A nanobody against a Bacteroidales HU family DNA-binding protein

A methionine on a short loop between two helices is the most distinctive residue of this site. It belongs to our target, an HU family DNA-binding protein from Bacteroidales.

Target sequence: MQVVIMPLRETTMKHKDLVAVLSEKTGMKAQQIESMIDDTVATMAKVLEGNDTIMISGFGSFDLRKKDGRISYNPTTKQRIMTAPKLVCGFKPSDILKDSIQKDYNE

Starting nanobody: QVQLQESGGGLVQAGGSLRLSCAASGNTDSNFFMGWYRQAPGKEREFVAAILLSGSTGYADSVKGRFTISRDNAKNTVYLQMNSLKPEDTAVYYCASGFLRYWGQGTQVTVSS

The two are predicted to dock like this:
């Protein structure tokens, strides 16, 4: 049993790190990048709140999905437990993104 | 798979104006970031202006107040209105999209004194 454990989720690019990477890449000041990210995120949130889909070419799509409520039984307490219906946000990667990730992994 | 074509460059006197255009074709549905960069002889390519799909804009300090970036989403075209031009604005101007993933071939702007 070898390289089974990959730390795919041990490294997180936080907001500040993303701003720094984009600032370096684009030559824009970090404050301008942060403002642009804030505007983008706010717009995406509004679209999703309206139950619309966001499609980003070459990356993927975001939508809301309804997760049905259910009733389950806790045999220890002998009680019925009700989980209310809720909305969850989903992301579906594009084929372009999946292929790009696989290419980098193979290299 | 985005193709960018700049136009509108040329020779102009200091204090004059030019309007650059960048027409995007191909898969352009979500070009969230479009921008202008320039490269003068013997210098590195530098940021000039950028515009997001939302209309939010950013400018380099050296052009702020003189240059205006805009976009026409129906035509997939980004514009750079350059006013009060100075000799130090002389450069090849490049259009970029996809956060610098795609580049045009450039258009020459020459400002004479």
């Amino acid at each position: 049993m070898q390289v089974v454990i990959m730390p795919l989720r041990e490294t997180t690019m936080k907001h500040k790190d993303l701003v720094a990477v984009l600032s370096e890449k684009t030559g824009m000041k970090a404050q301008q990048i942060e403002s642009m990210i804030d505007d983008t995120v706010a717009t995406m949130a509004k679209v999703l709140e309206g139950n619309d889909t966001i499609m980003i070419s070459g990356f993927g799509s975001f939508d809301l999905r309804k997760k049905d409520g259910r009733i389950s039984y806790n045999p220890t307490t002998k009680q019925r437990i009700m989980t209310a219906p809720k909305l969850v946000c989903g992301f579906k990667p594009s084929d372009i993104l999946k292929d790009s990730i696989q290419k980098d992994y193979n290299e | 798979q985005v193709q960018l074509q700049e136009s509108g460059g040329g020779l102009v006197q200091a204090g004059g104006s030019l309007r650059l255009s960048c027409a995007a074709s191909g898969n352009t549905d979500s070009n969230f970031f479009m921008g202008w960069y320039r490269q003068a002889p013997g210098k590195e390519r530098e940021f000039v202006a950028a515009i997001l799909l939302s209309g939010s804009t950013g400018y380099a300090d050296s052009v702020k107040g003189r240059f205006t970036i805009s976009r026409d989403n129906a035509k997939n075209t980004v514009y750079l209105q350059m006013n009060s031009l100075k000799p130090e604005d002389t450069a090849v101007y490049y259009c970029a999209s996809g956060f610098l993933r795609y580049w045009g071939q450039g258009t020459q702007v020459t400002v004479s004194s």

All the structures and binding effects here are computed, and none has been measured. Numbering is sequential along each chain and follows no antibody scheme.

That methionine, target Met28, starts out against binder Phe33, Phe47 and Ala50. Binder Tyr37 hydrogen-bonds to the backbone of target Thr26, and binder Asp61 forms a salt bridge with target Lys29. CDR2 follows the target helix bearing Gln32, Met36 and Asp39, while CDR3 reaches target Leu22.

The first mutant, p.Ala50Phe, enlarges the CDR2 alanine lying against target Met28. Predicted affinity goes down relative to the starting design, which remains the current lead. No reliable pose emerges, and I suspect there is too little room for a ring.

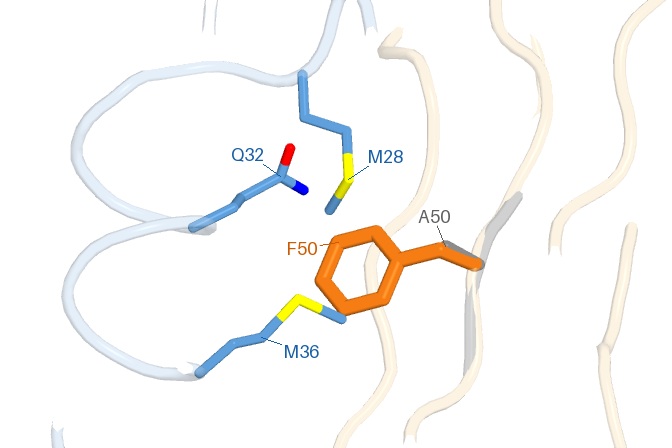
Here p.Ala50Phe is laid onto the earlier pose by target Met28, Gln32 and Met36, with the old side chain gray, the new one orange and the target blue. In every panel, a dashed line is a polar contact in that particular model; the discussion ignores those that don't recur across predictions.

In CDR1, p.Ser30Tyr replaces a serine with no stable contact. Scoring places it about level with the current lead, so it is not kept. The tyrosine only grazes target Ser57, Gly58 and Ile96, probably burying too little surface to matter.

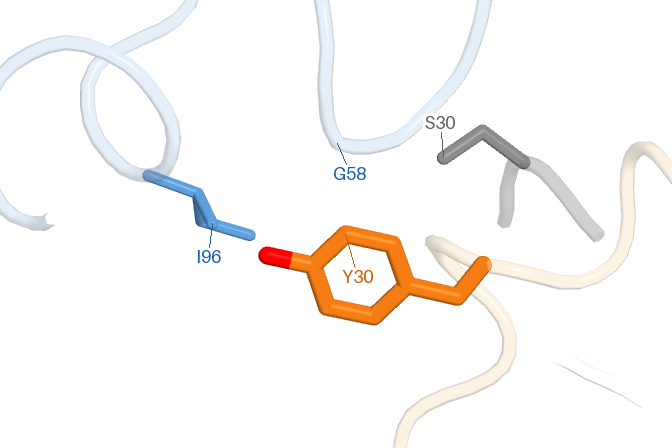
The change p.Ser30Tyr near target Gly58 and Ile96, with the old binder laid onto the new pose.

Next door, p.Asp29Phe replaces an aspartate that also lacks a steady partner. This binder is predicted to outperform the current lead by a wide margin, and takes its place. The ring packs against target Ile56, Gly58 and Phe59, and the backbones of binder residues 28 and 29 hydrogen-bond to that of target Ser57. A hydrophobic ring likely settles where a carboxylate could not, drawing CDR1 against the target loop.

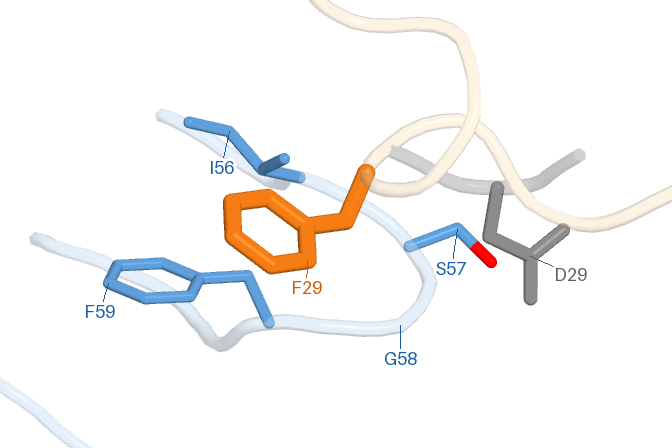
The change p.Asp29Phe by target Ile56, Ser57, Gly58 and Phe59, with the old binder laid onto the new pose.

The next mutant combines p.Asn27Asp in CDR1 with p.Ala50Asp, p.Leu52Tyr and p.Thr57Gly in CDR2. The asparagine touches target Ser57 and Gly58, the alanine Met28, and the leucine Met36, which the threonine just brushes. Predicted affinity falls far below the current lead's, with no convincing pose. A charge against methionine or crowding by tyrosine could be responsible, but the changes cannot be separated.

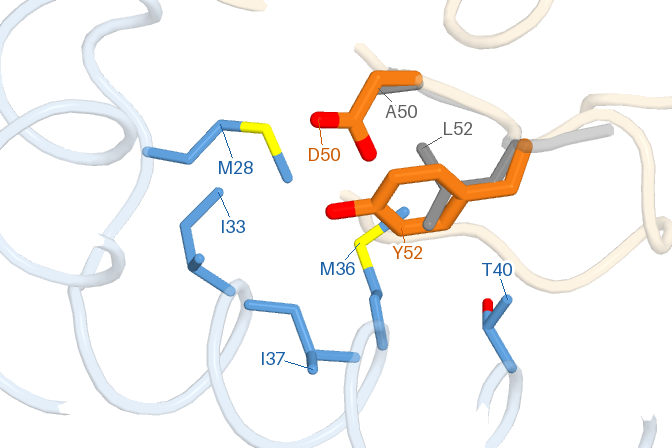
The changes p.Leu52Tyr and p.Ala50Asp on the earlier pose, with target Met28, Ile33, Met36, Ile37 and Thr40.

Another combination spans all three CDRs: p.Asn31Leu, p.Leu53Trp, p.Thr57Phe and p.Leu100Asn. Beforehand, binder Asn31 has no steady partner, Leu53 and Thr57 skim target Ile56 and Met36 respectively, and Leu100 rests on target Thr26. The calculation puts this mutant above the current lead, and all four changes carry forward. Binder Trp53 reaches target Thr40, Met44, Ile54 and Ile56, and binder Asn100 hydrogen-bonds to the backbone of target Lys25. The other two gain no contacts, and neighboring contacts shift both ways. The indole covering a largely hydrophobic patch is a plausible contributor, though this mutant alone cannot assign credit.

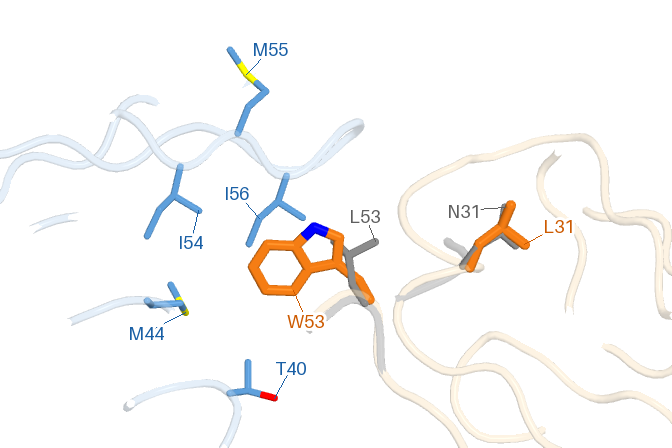
The changes p.Leu53Trp and p.Asn31Leu, with target Thr40, Met44, Ile54, Met55 and Ile56.

With p.Leu52Pro, the change falls on the CDR2 leucine against target Met36. The binder is expected to underperform the current lead badly. It finds no dependable pose, perhaps because proline both shortens the hydrophobic reach and constrains the backbone.

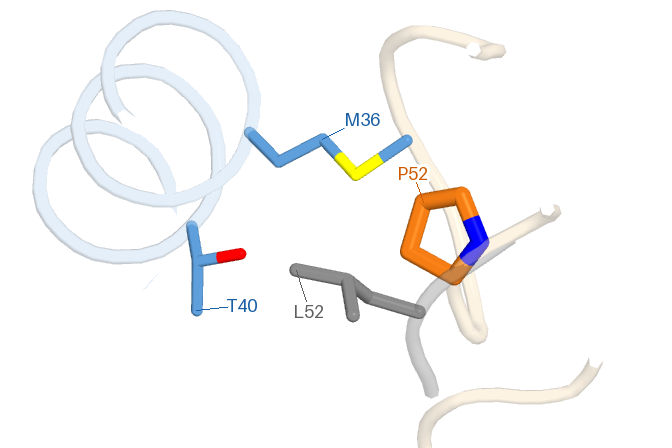
The change p.Leu52Pro beside target Met36 and Thr40.

In CDR1, p.Phe33Tyr adds a hydroxyl to the ring lying on target Thr26 and Met28. Predicted affinity goes up, making this the current lead. The ring keeps the same partners. Elsewhere, binder Asn27 gains packing on target Ser57 and Gly58, and binder Thr28 loses a hydrogen bond but takes over from Phe29 and Phe32 in touching target Ile56. These contacts do not clearly explain the gain.

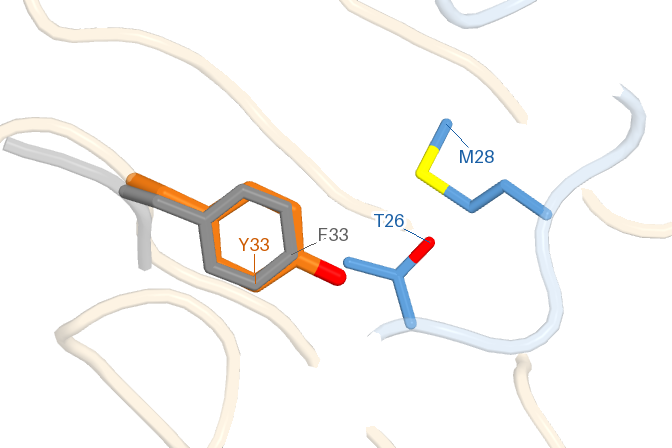
The change p.Phe33Tyr beside target Thr26 and Met28.

The change p.Gly58Asp adds a side chain where CDR2 lightly touches target Met28, Gln32 and Met36. Scoring places it far below the current lead. No trustworthy pose results; the glycine probably allows a close approach that a carboxylate obstructs.

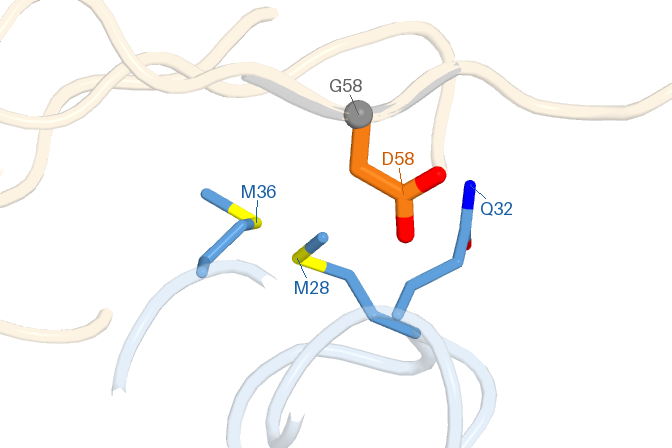
The change p.Gly58Asp on the earlier pose, with target Met28, Gln32 and Met36.

Next come p.Asn27Gly, p.Phe29Ile, p.Tyr33Pro and p.Phe99Leu together. The first two positions engage the target's Ser57 loop, the tyrosine covers target Thr26 and Met28, and the CDR3 phenylalanine meets target Leu22 and Thr26. This mutant is predicted to bind far more weakly than the current lead. It has no settled pose, plausibly because three contacting rings disappear at once.

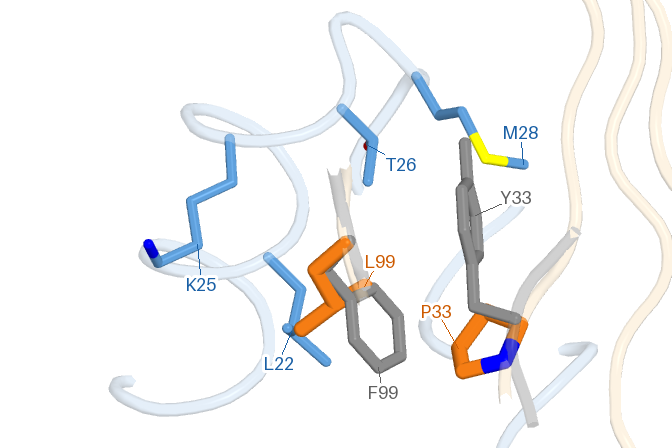
The changes p.Phe99Leu and p.Tyr33Pro on the earlier pose, with target Leu22, Lys25, Thr26 and Met28.

In CDR2, p.Ser56Ile replaces a serine that touches target Met36 and hydrogen-bonds to target Asp39. Computed affinity drops sharply from the current lead's, and the binder cannot be placed with confidence. Isoleucine has no hydroxyl to offer and would likely push nonpolar bulk against the carboxylate.

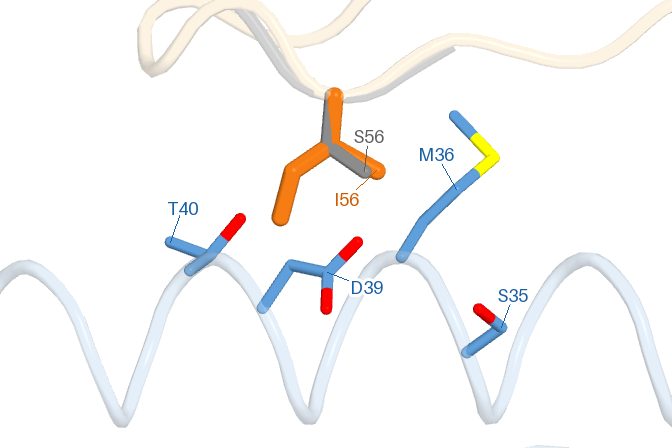
The change p.Ser56Ile on the earlier pose, with target Ser35, Met36, Asp39 and Thr40.

Another mutant joins p.Ser56Ile to p.Tyr33Arg, p.Trp53Leu and p.Phe57Thr. Besides the serine's contacts, this involves the tyrosine's with target Thr26 and Met28, the tryptophan's with target Ile56, and the phenylalanine's glancing one with target Met36. The prediction ranks it far beneath the current lead, without a reliable pose. The serine change was very costly alone, so we learn little about the others.

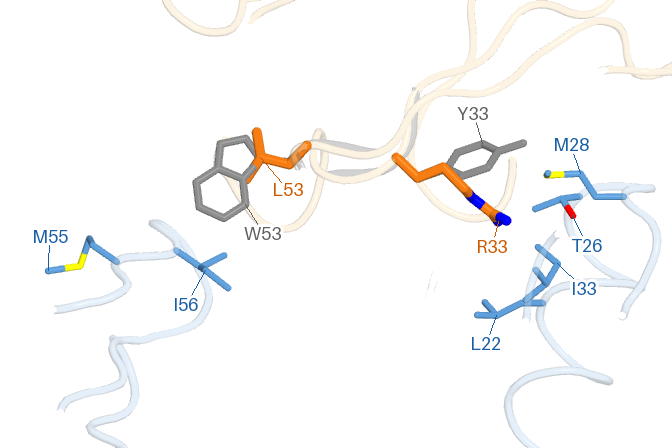
The changes p.Tyr33Arg and p.Trp53Leu on the earlier pose, with target Leu22, Thr26, Met28, Ile33, Met55 and Ile56.

The set p.Tyr33Ser, p.Ser54Asp, p.Ser56Glu and p.Gly58Arg alters the ring on target Met28, the serines bonded to target Thr40 and Asp39, and the glycine near target Gln32. This binder is modelled as much weaker than the current lead. No clear pose survives. New acids near target Asp39 may be repelled, though the lost ring or bulky arginine could matter as much.

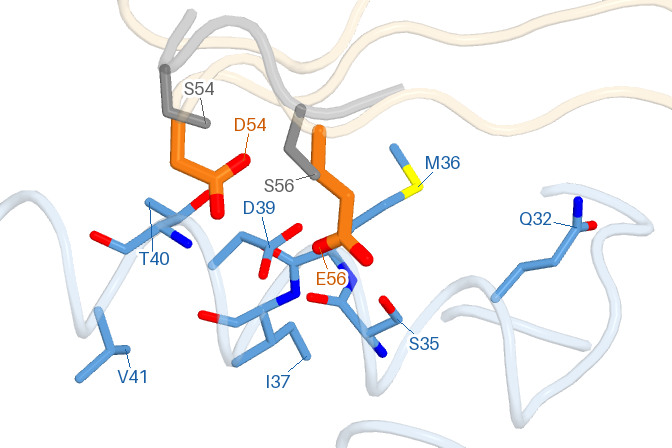
The changes p.Ser56Glu and p.Ser54Asp on the earlier pose, with target residues including Gln32, Met36, Asp39 and Thr40.

Back in CDR1, p.Phe29Thr replaces the residue that packs against target Gly58 and Phe59 and pairs with the backbone of target Ser57. Predicted affinity is steeply down on the current lead. Threonine touches target Gly58 and Ile96 but loses Phe59 and the backbone bond, while binder Asn27 and Thr28 lose packing too. This suggests that the ring anchors the surrounding loop.

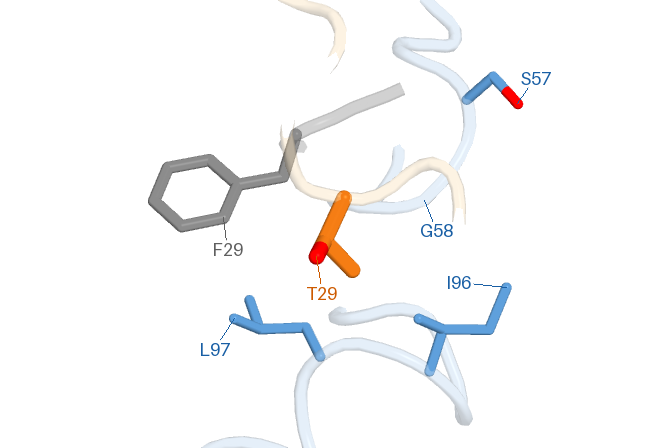
The change p.Phe29Thr by target Ser57, Gly58, Ile96 and Leu97, with the old binder laid onto the new pose.

On its own, p.Trp53Leu restores the original CDR2 residue where tryptophan lies on target Ile56. Scoring leaves it far below the current lead. Leucine makes no lasting contact, and binder Phe32 comes off target Thr40. This isolates the tryptophan's value and suggests that a hydrophobic side chain here also needs reach.

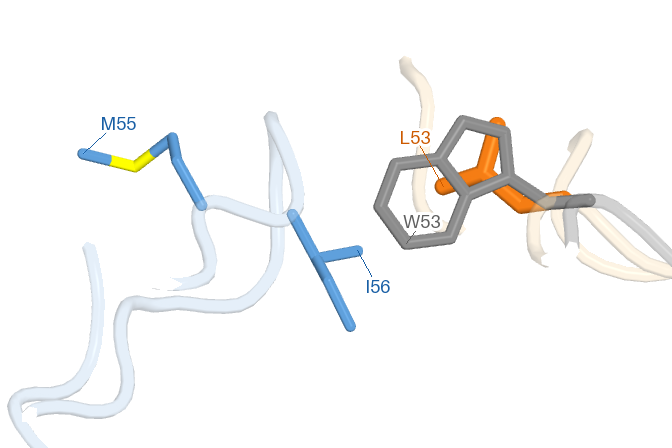
The change p.Trp53Leu beside target Met55 and Ile56.

The change p.Phe32Gly swaps a CDR1 ring resting on target Thr40 for glycine. The mutant is predicted to trail the current lead by a long way. Glycine holds no contact, and binder Tyr33 loses target Met28, so the phenylalanine may also support the loop's shape.

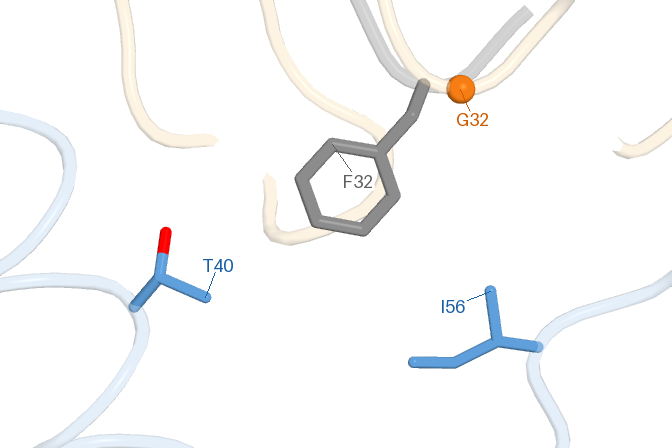
The change p.Phe32Gly beside target Thr40 and Ile56.

Then p.Phe29Asp, p.Ser30Ala, p.Tyr33Arg and p.Phe57Thr arrive together. In order, the old residues engage the target's Ser57 loop, touch nothing steadily, cover target Thr26 and Met28, and brush target Met36. Computed affinity lies far under the current lead's, with no credible pose. Undoing the earlier gain at binder position 29 could be enough, though it is not isolated here.

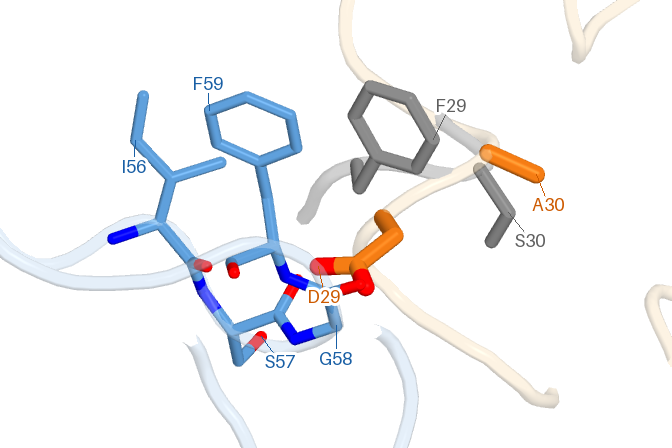
The changes p.Phe29Asp and p.Ser30Ala on the earlier pose, with target Ile56, Ser57, Gly58 and Phe59.

With p.Leu52Tyr, a ring replaces the CDR2 leucine on target Met36. The calculation places it far behind the current lead and yields no firm pose. Since proline also fares poorly, leucine's particular size and shape probably suit this helix face.

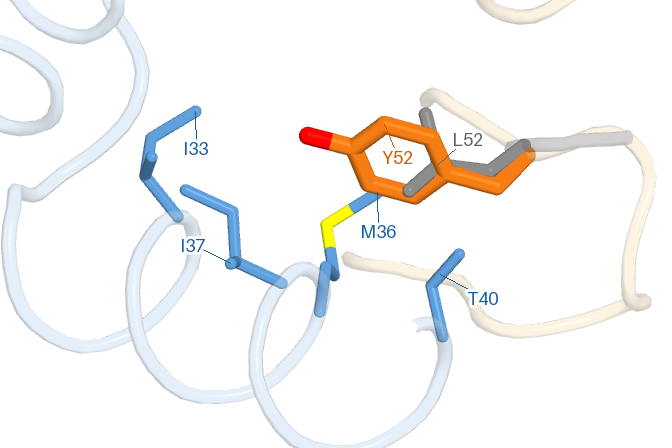
The change p.Leu52Tyr on the earlier pose, with target Ile33, Met36, Ile37 and Thr40.

The best design overall carries p.Asp29Phe, p.Asn31Leu, p.Phe33Tyr, p.Leu53Trp, p.Thr57Phe and p.Leu100Asn. It is predicted to bind far better than the start, with moderate confidence in the modelled interface.

Final sequence: QVQLQESGGGLVQAGGSLRLSCAASGNTFSLFYMGWYRQAPGKEREFVAAILWSGSFGYADSVKGRFTISRDNAKNTVYLQMNSLKPEDTAVYYCASGFNRYWGQGTQVTVSS

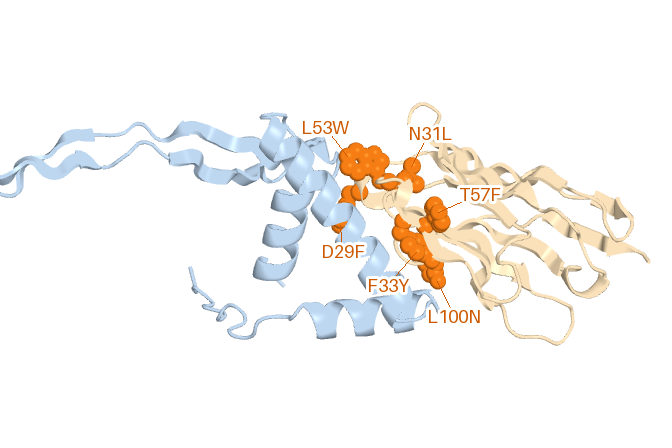
The whole final complex, with the target pale blue, the binder pale orange and the side chains that differ from the start as orange spheres.

Against this target, the predictions favor aromatic side chains at specific binder positions: Phe29 on target Gly58 and Phe59, with backbone pairing to target Ser57; Trp53 on target Ile56; Phe32 on target Thr40; and tyrosine in preference to phenylalanine at 33, over target Thr26 and Met28. A ring that merely grazes the surface, as at binder position 30, adds no clear benefit. The framework contacts around target Met28 persist but are never varied, and the CDR3 contacts are never tested singly.

Along CDR2, the predictions favor a close fit, with small residues at binder positions 50 and 58, leucine at 52 against target Met36, and serine at 56 bonding to target Asp39. They argue against added bulk or charge at those positions, proline at 52, and smaller substitutes for the rings at 29, 32 and 53.